Mutating a small helical binder against gluconokinase

Gluconokinase is a bacterial enzyme that phosphorylates gluconate. The site considered here consists of a short helical stretch with exposed hydrophobic side chains, a neighboring cluster of aspartates and a loop from further along the chain.

Target sequence: MGVSASGKTGISRRLAKRLDRAWLDADDLHPKANIEKMAAGFPLTDEDRWPWLDAVADWIATQRQDGKRCVVACSALKRVYRDHLRRADAELLLVFLKRDRAELELRIREREGHFMPPSQLDDQLATLEPPQADEATYVVTPKTKAKDTAKAVIKALRKRARHAEASEQEA

Starting 67-residue binder: SLMEEADRELADALRREQPRRFVRLFLKYIALLAREARRRGMSAKEAEDDGFYGLYRYFSRRNGWGQ

Structure prediction before any mutation:
């Protein structure tokens, strides 16, 4: 999980590839109404997000029923969204990609085609509810290269697995 | 290709903070992509959905546009 420009897609995809797991970008599962609202320039409400989170949860449950593990790229900024996803898999592990604001601003400026205005970053940071102590979470400060962050996450997951044999689930 | 053209124009509309232009371009390219899908034998409903979701997924993955 993480705000826009945190590296969710690049890191999660590399993680899935290295772990030989199914990969989902949760944004791919937005219903048409949500996409139309975003295209019109309007922010989504919590009520807009519930059908989307249901679809993500259903995808996770399907992988689990098929005996498959998965990695999901999802912002999951509020606790209630994360709790909704945990209904599909109570062993969901959050990998929180934590970057400071200055680094996020730099990454947005360095991207070709600057698609995110600074006010949208403000809104995401104001919305962000950091994972709480009772949430199964690994916090990572992403490295310069997404592959190096993915390697660090894998190392942490192997250490965690030796203690608990827990399944990995990325937010 | 039509998808690459759509990506460039939509990204430019976002970069320039032109939301009305973005909506017009989004609808324009959905219609064009749906026409291509119709020529390949899809029904009208299937072609419209293919254009809509195809454009959304292509653009959002390349530009980080989404929630």
């Amino acid at each position: 999980m993480g705000v826009s420009a945190s590296g969710k897609t690049g890191i999660s995809r590399r993680l899935a590839k290295r772990l030989d797991r199914a990969w989902l970008d949760a944004d791919d599962l937005h219903p048409k109404a949500n996409i139309e609202k975003m295209a019109a320039g309007f922010p989504l409400t919590d009520e807009d997000r519930w059908p989307w989170l249901d679809a993500v949860a259903d995808w996770i449950a399907t992988q689990r029923q098929d005996g498959k593990r998965c990695v999901v790229a999802c912002s999951a900024l509020k606790r209630v969204y994360r709790d909704h996803l945990r209904r599909a898999d109570a062993e969901l592990l959050l990998v929180f990609l934590k970057r400071d604001r200055a680094e996020l601003e730099l990454r947005i400026r360095e991207r070709e085609g600057h698609f995110m205005p600074p006010s949208q970053l403000d809104d995401q940071l104001a919305t962000l509810e950091p994972p709480q102590a009772d949430e199964a979470t690994y916090v990572v400060t992403p490295k310069t290269k997404a592959k190096d962050t993915a390697k660090a996450v894998i190392k942490a997951l192997r250490k965690r697995a030796r203690h608990a044999e827990a399944s990995e689930q990325e937010a | 290709s039509l998808m690459e053209e759509a990506d460039r124009e939509l990204a430019d509309a976002l970069r320039r903070e032109q939301p009305r232009r973005f909506v017009r371009l989004f609808l324009k390219y959905i219609a064009l992509l749906a026409r291509e899908a119709r020529r390949r034998g899809m029904s009208a409903k299937e072609a419209e959905d293919d254009g809509f979701y195809g454009l959304y997924r292509y653009f959002s993955r390349r530009n980080g546009w989404g929630q």

The structures and binding changes that follow were predicted by computer, not observed in experiments. A script chose the mutations, and each mutant was built on and compared with the parent sequence, meaning the best design up to that point.

The first mutant was A11R/F52I/W65F. Binder Ala11 grazed target Gly113, Phe52 rested on target Lys32, Ile35 and Glu36, and Trp65 lay against target Met38 and Ala39. The combination likely disfavored complex formation by a wide margin. No reliable bound structure emerged. Shrinking two aromatic side chains may have cost packing, though no single mutation could be blamed.

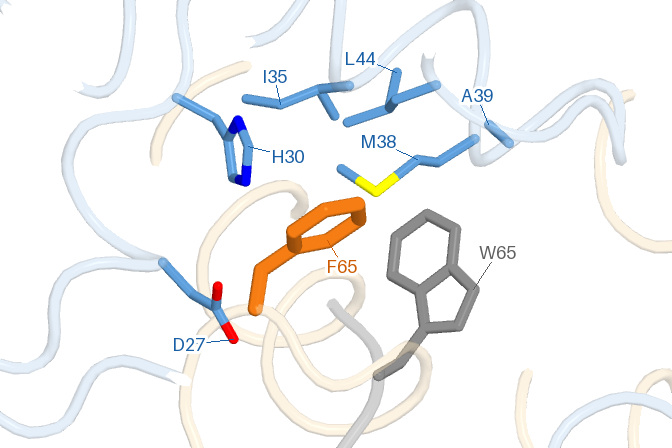
W65F overlaid on the parent pose near target Ile35, Met38 and Ala39, with the old side chain gray, the new one orange and the target blue. Only one of the repeated predictions is pictured each time, with dashes for its possible hydrogen bonds; some don't hold up in repeat predictions, and the text doesn't count them.

F22A cut back a ring in the binder's second helix that touched target Ala39. This mutant was predicted to perform far worse than the parent sequence. Its position on the target became uncertain, perhaps because alanine could neither reach Ala39 nor fill the ring's space within the binder.

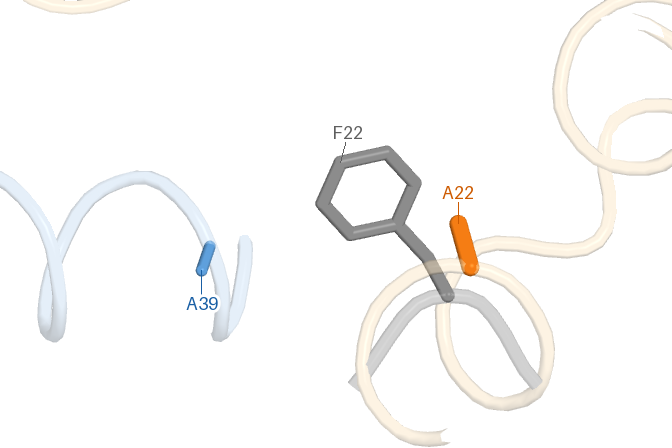
F22A overlaid on the parent pose beside target Ala39.

R15K/N63M changed binder Arg15, which had no lasting contact, and Asn63, which leaned on target Phe115. Put simply, the pair made the modelled binder stick much less tightly. The model could not place it dependably, and the original contacts offered little explanation.

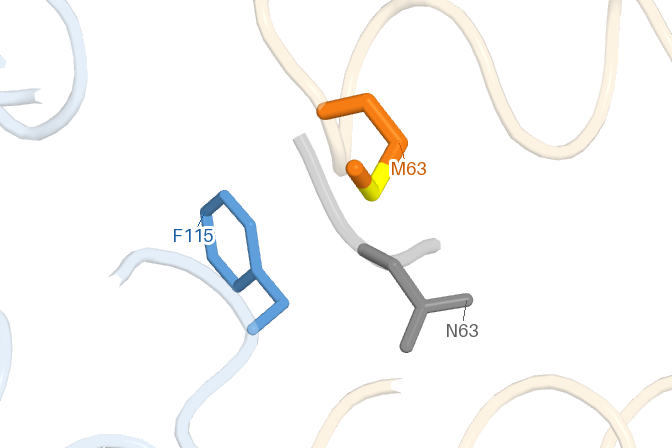
N63M overlaid on the parent pose beside target Phe115.

G66P altered a glycine in the binder's C-terminal loop that only brushed target Asp27 and Met38. The binder carrying it far outperformed the parent sequence in predicted binding. Pro66 settled against target Ala39, binder Asp49 gained a salt bridge to target Lys32, and binder Glu17 reached target Pro117. Proline restricts the backbone, so it may have steadied the tail while adding nonpolar surface. G66P was carried forward.

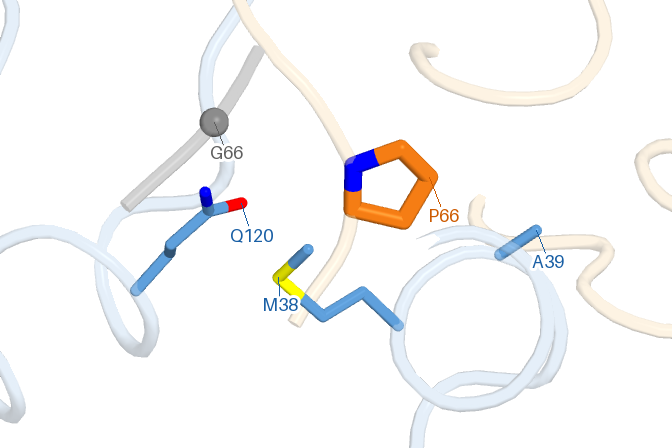
G66P near target Met38, Ala39 and Gln120, with the old binder overlaid on the new pose.

Y56F removed the hydroxyl from binder Tyr56, which hydrogen bonded to the backbone of target Asp27 and sat against that residue and Ile35. The prediction placed it far below the parent sequence. No trustworthy complex was found, suggesting that this hydrogen bond helped fix the binder's position.

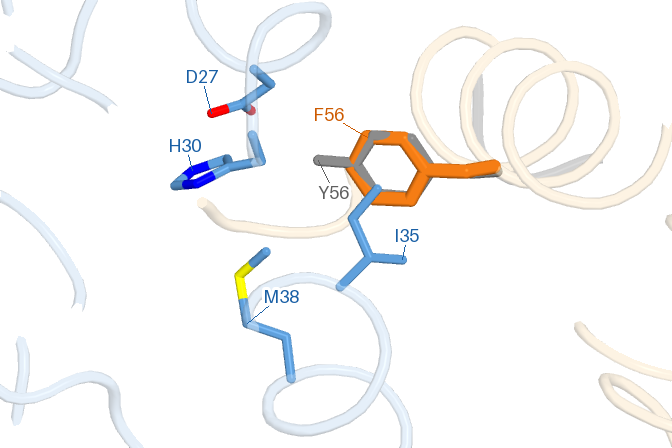
Y56F among target Asp27, His30, Ile35 and Met38.

R15I replaced an arginine in the binder's first helix that by now lay against target Phe115. In the computational screen, it was predicted to weaken binding sharply. The binder had no dependable placement. Arginine's long, flat-ended side chain can lie along an aromatic ring, which short, branched isoleucine may have been unable to imitate.

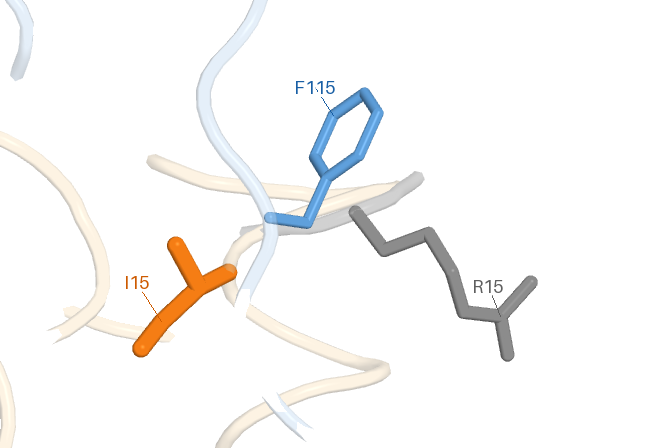
R15I overlaid on the parent pose beside target Phe115.

In D7N/V23A/S60R, binder Asp7 and Ser60 had no consistent target partners, while Val23 touched target Ala39 and Ala40. Together the mutations likely favored complex formation. Arg60 formed salt bridges with target Asp25, Asp27 and Asp28, Ala23 kept the contact with Ala40, and Asn7 stayed clear of the target. A positive charge beside the acidic cluster was the most plausible reason, though the mutations were not separated here. All three entered the parent sequence.

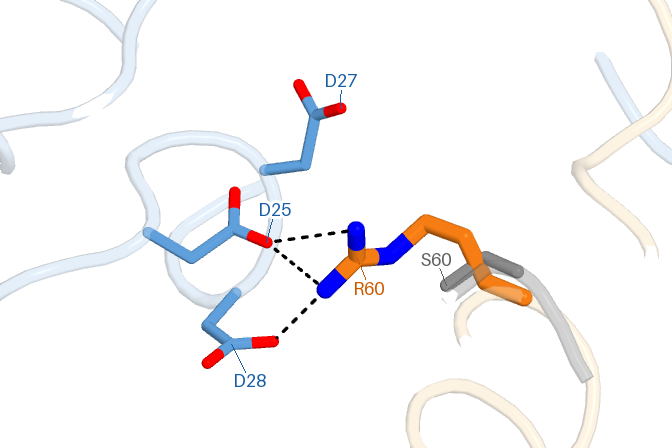
S60R beside target Asp25, Asp27 and Asp28.

Y56F was then tried in this new background, where binder Tyr56 still bonded to the backbone of target Asp27 and touched Ile35. The mutant was predicted to perform worse than the parent sequence. Phe56 kept the Ile35 contact but lost the hydrogen bond, again pointing to the hydroxyl. The penalty was milder than before, possibly because Arg60 now helped hold the same region.

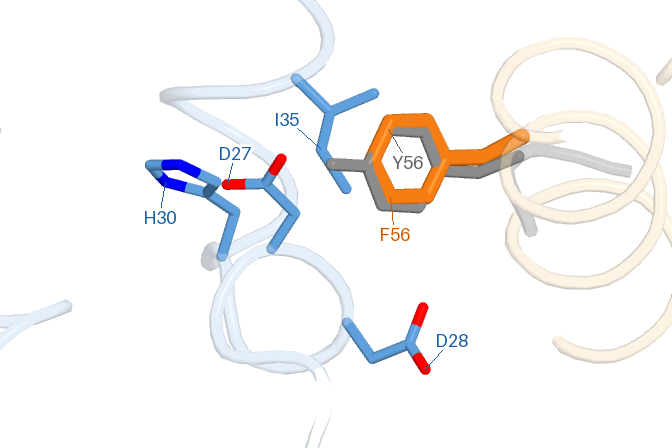
Y56F near target Asp27, Asp28, His30 and Ile35.

E17V/R60M swapped binder Glu17, which touched target Phe115, and Arg60, which paired with the target's aspartates. The modelled binder stuck far less tightly, and no convincing complex remained. Methionine has length but no charge, so lost salt bridges were a likely cause, although E17V may have contributed.

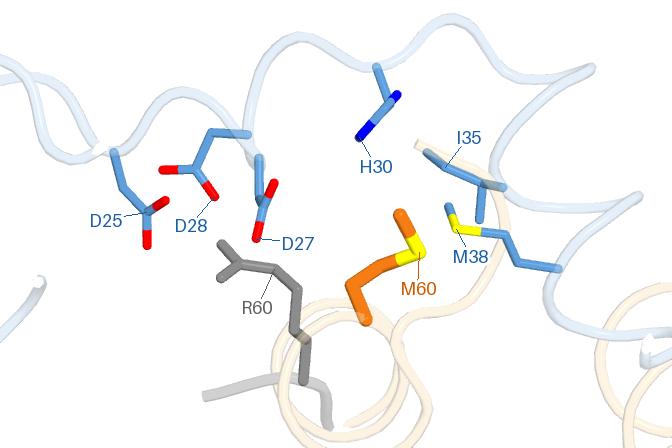
R60M overlaid on the parent pose near target Asp25, Asp27 and Asp28.

F52L changed the ring in the binder's third helix that covered target Lys32, Ile35 and Glu36. This mutant greatly underperformed the parent sequence in predicted binding. Leu52 touched the same residues, but binder Trp65 lost its hydrogen bond to the backbone of target Ile35, and Pro66 left target Ala39. The broad ring may have set the spacing that let the tail seat properly.

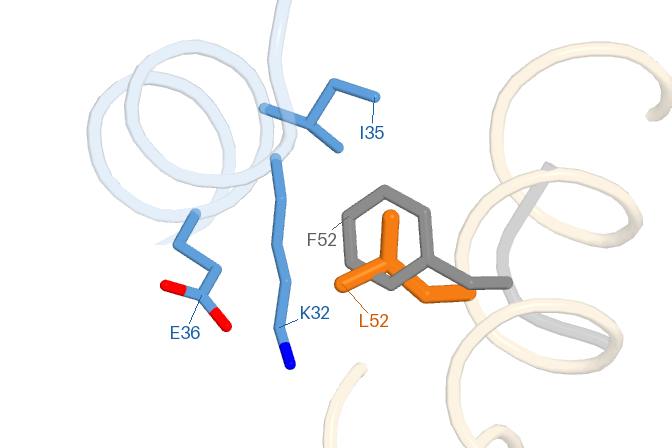
F52L against target Lys32, Ile35 and Glu36.

A23I/R60P/P66A altered binder Ala23 on target Ala40, Arg60 at the target's aspartates and Pro66 on target Ala39. The computed result fell far below the parent sequence, with no credible bound arrangement. Proline at 60 removed the charge and probably disturbed the helix, while alanine at 66 may have loosened the tail. Their shares, and that of A23I, were unresolved.

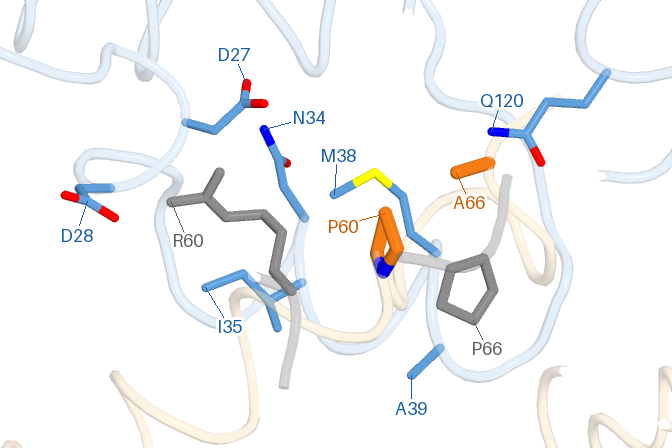
R60P and P66A overlaid on the parent pose near target Asp27, Asp28, Met38 and Ala39.

L14I/N63Q involved binder Leu14, which skimmed target Phe115, and Asn63, which lightly met target Gly113, His114 and Phe115. The pair was predicted to weaken binding. Ile14 reached target Pro117 and Gln63 hydrogen bonded to target His114, but binder Ala23, Tyr53 and Arg57 lost interactions with target Ala40, Lys32 and the Asp28 backbone, respectively. Gains at the target loop may have come at the expense of fit elsewhere.

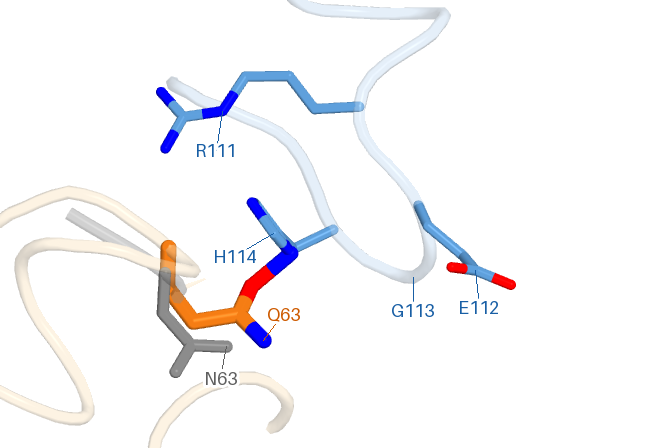
N63Q near target Glu112, Gly113 and His114.

Y56W/W65F exchanged two binder aromatics. Tyr56 bonded to the target's Asp27 backbone, while Trp65 bonded to its Ile35 backbone and covered Ile35, Met38 and Ala39. The mutations likely disfavored complex formation strongly. Trp56 kept a hydrogen bond to Asp27 and reached Met38, but Phe65, lacking the indole NH, lost both the bond and the packing with Ile35. That loss or the added bulk at 56 could have been responsible.

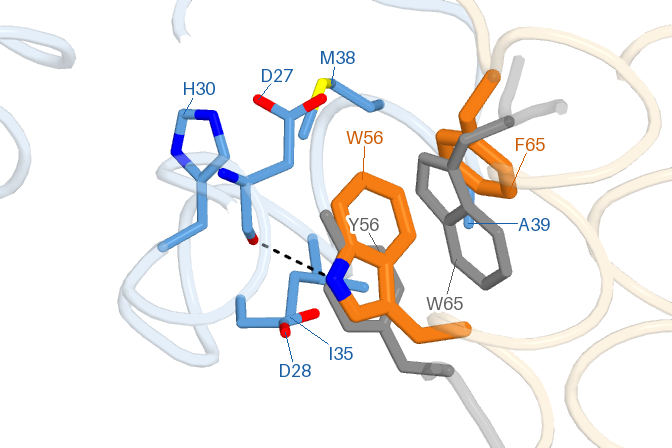
Y56W and W65F near target Asp27, Ile35, Met38 and Ala39.

W65H changed only that binder tryptophan, with its hold on target Ile35, Met38 and Ala39. The mutant was predicted to perform far worse than the parent sequence. His65 hydrogen bonded to target Asp27 and still touched Met38, but gave up Ile35 and Ala39, and binder Asp49 lost its salt bridge to target Lys32. A smaller, more polar ring apparently could not replace tryptophan's combination of broad surface and well-placed donor.

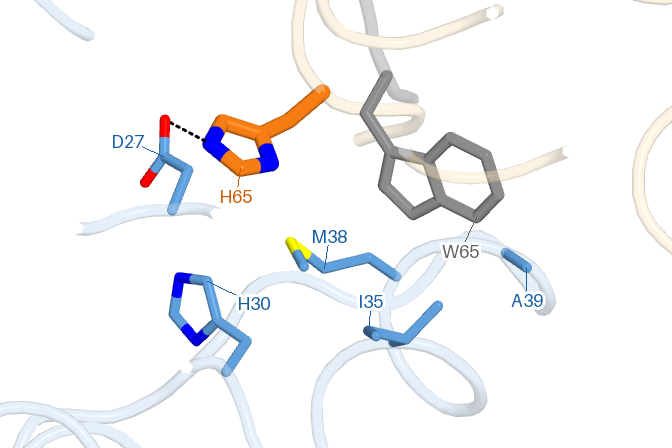
W65H among target Asp27, Ile35, Met38 and Ala39.

Y53F/Y56W/W65F combined the earlier aromatic swaps, at binder residues bonded to the target's Asp27 and Ile35 backbones, with a change to binder Tyr53, which rested on target Lys32 and Ile35. In the model, this binder stuck much less tightly. Phe53 kept its contacts, but both backbone hydrogen bonds disappeared and Phe65 touched only target Met38. The losses at 56 and 65 seemed the likelier cause.

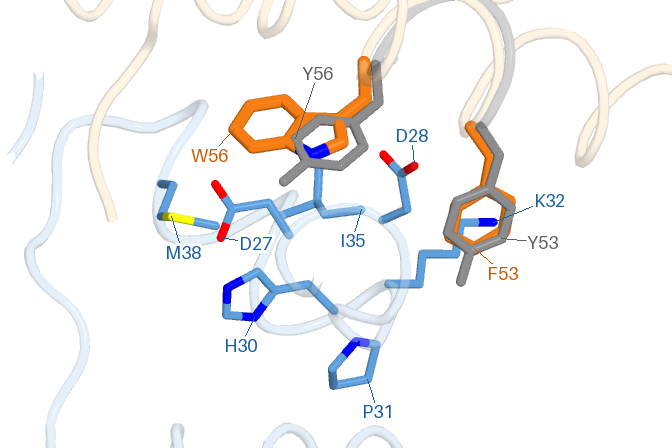
Y56W and Y53F near target Asp27, Lys32, Ile35 and Met38.

R60V changed only the binder arginine paired with target Asp25, Asp27 and Asp28. The resulting binder badly underperformed the parent sequence in predicted binding. Val60 scarcely reached Asp27, and its salt bridges were gone. This isolated change supported the idea that the acidic cluster favored a long, positive side chain.

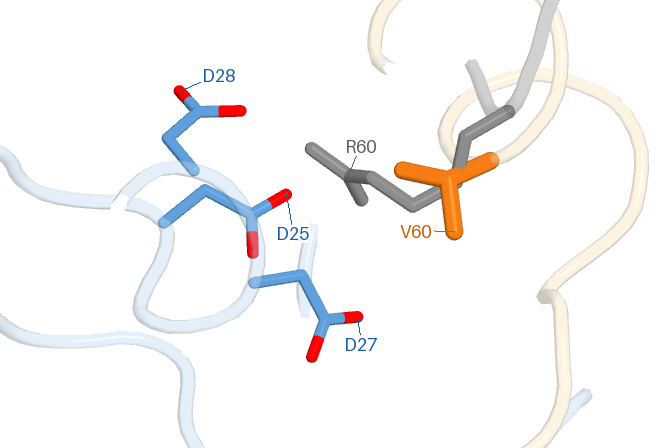
R60V beside target Asp25, Asp27 and Asp28.

A11R/L27K placed positive charges at binder Ala11 and Leu27, neither of which made steady target contact. The prediction put this mutant above the parent sequence. Neither new side chain found a lasting partner, but binder Arg15 lay against target Phe115 and bonded to the Gly113 backbone, and binder Gln67 bonded to the backbone of target Gly41. The effect was presumably indirect, perhaps through longer-range attraction to the acidic site. Both mutations were kept.

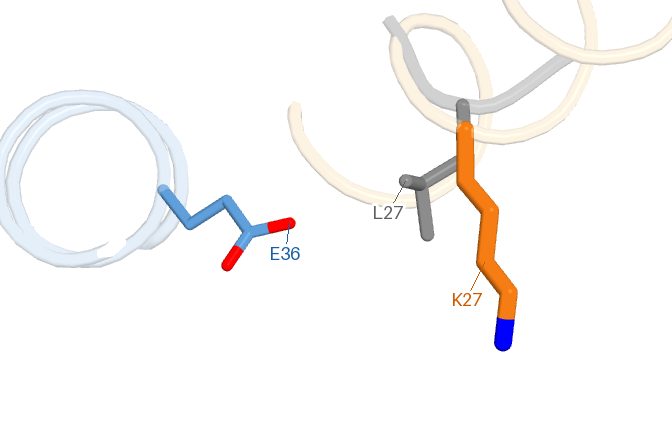
L27K near target Glu36.

That mutant was the best design overall, with a confidently modelled interface and far better predicted binding than the start. It carried D7N/A11R/V23A/L27K/S60R/G66P.

Final sequence: SLMEEANRELRDALRREQPRRFARLFKKYIALLAREARRRGMSAKEAEDDGFYGLYRYFRRRNGWPQ

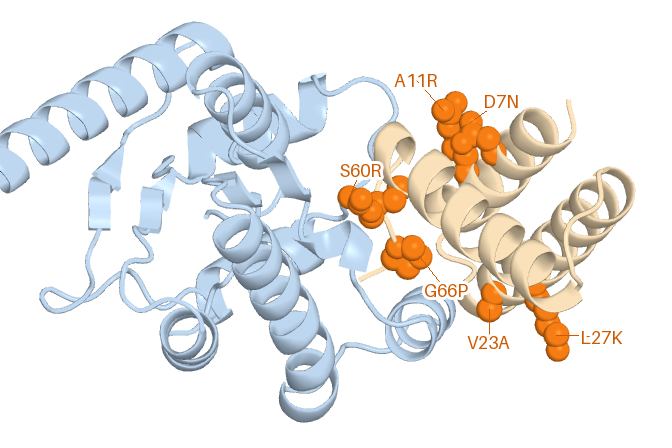
The whole final complex, with the target pale blue, the binder pale orange and the changed side chains as orange spheres.

For this target, the predictions favored aromatic cover over the helix carrying Ile35, Met38 and Ala39, supplied by binder Phe22, Phe52, Tyr56 and Trp65. Tyrosine at 56 and tryptophan at 65 also donated hydrogen bonds to the target backbone, and proline at 66 suited the adjoining tail. The target's aspartates favored arginine at binder position 60, with Arg57 and Arg61 alongside, while binder Asp49 met target Lys32 and binder Arg15 met target Phe115. The predictions argued against shrinking those aromatics, removing their hydrogen bond donors, putting uncharged residues at 60 or isoleucine at 15, and trading established contacts for new ones at the target's His114 loop.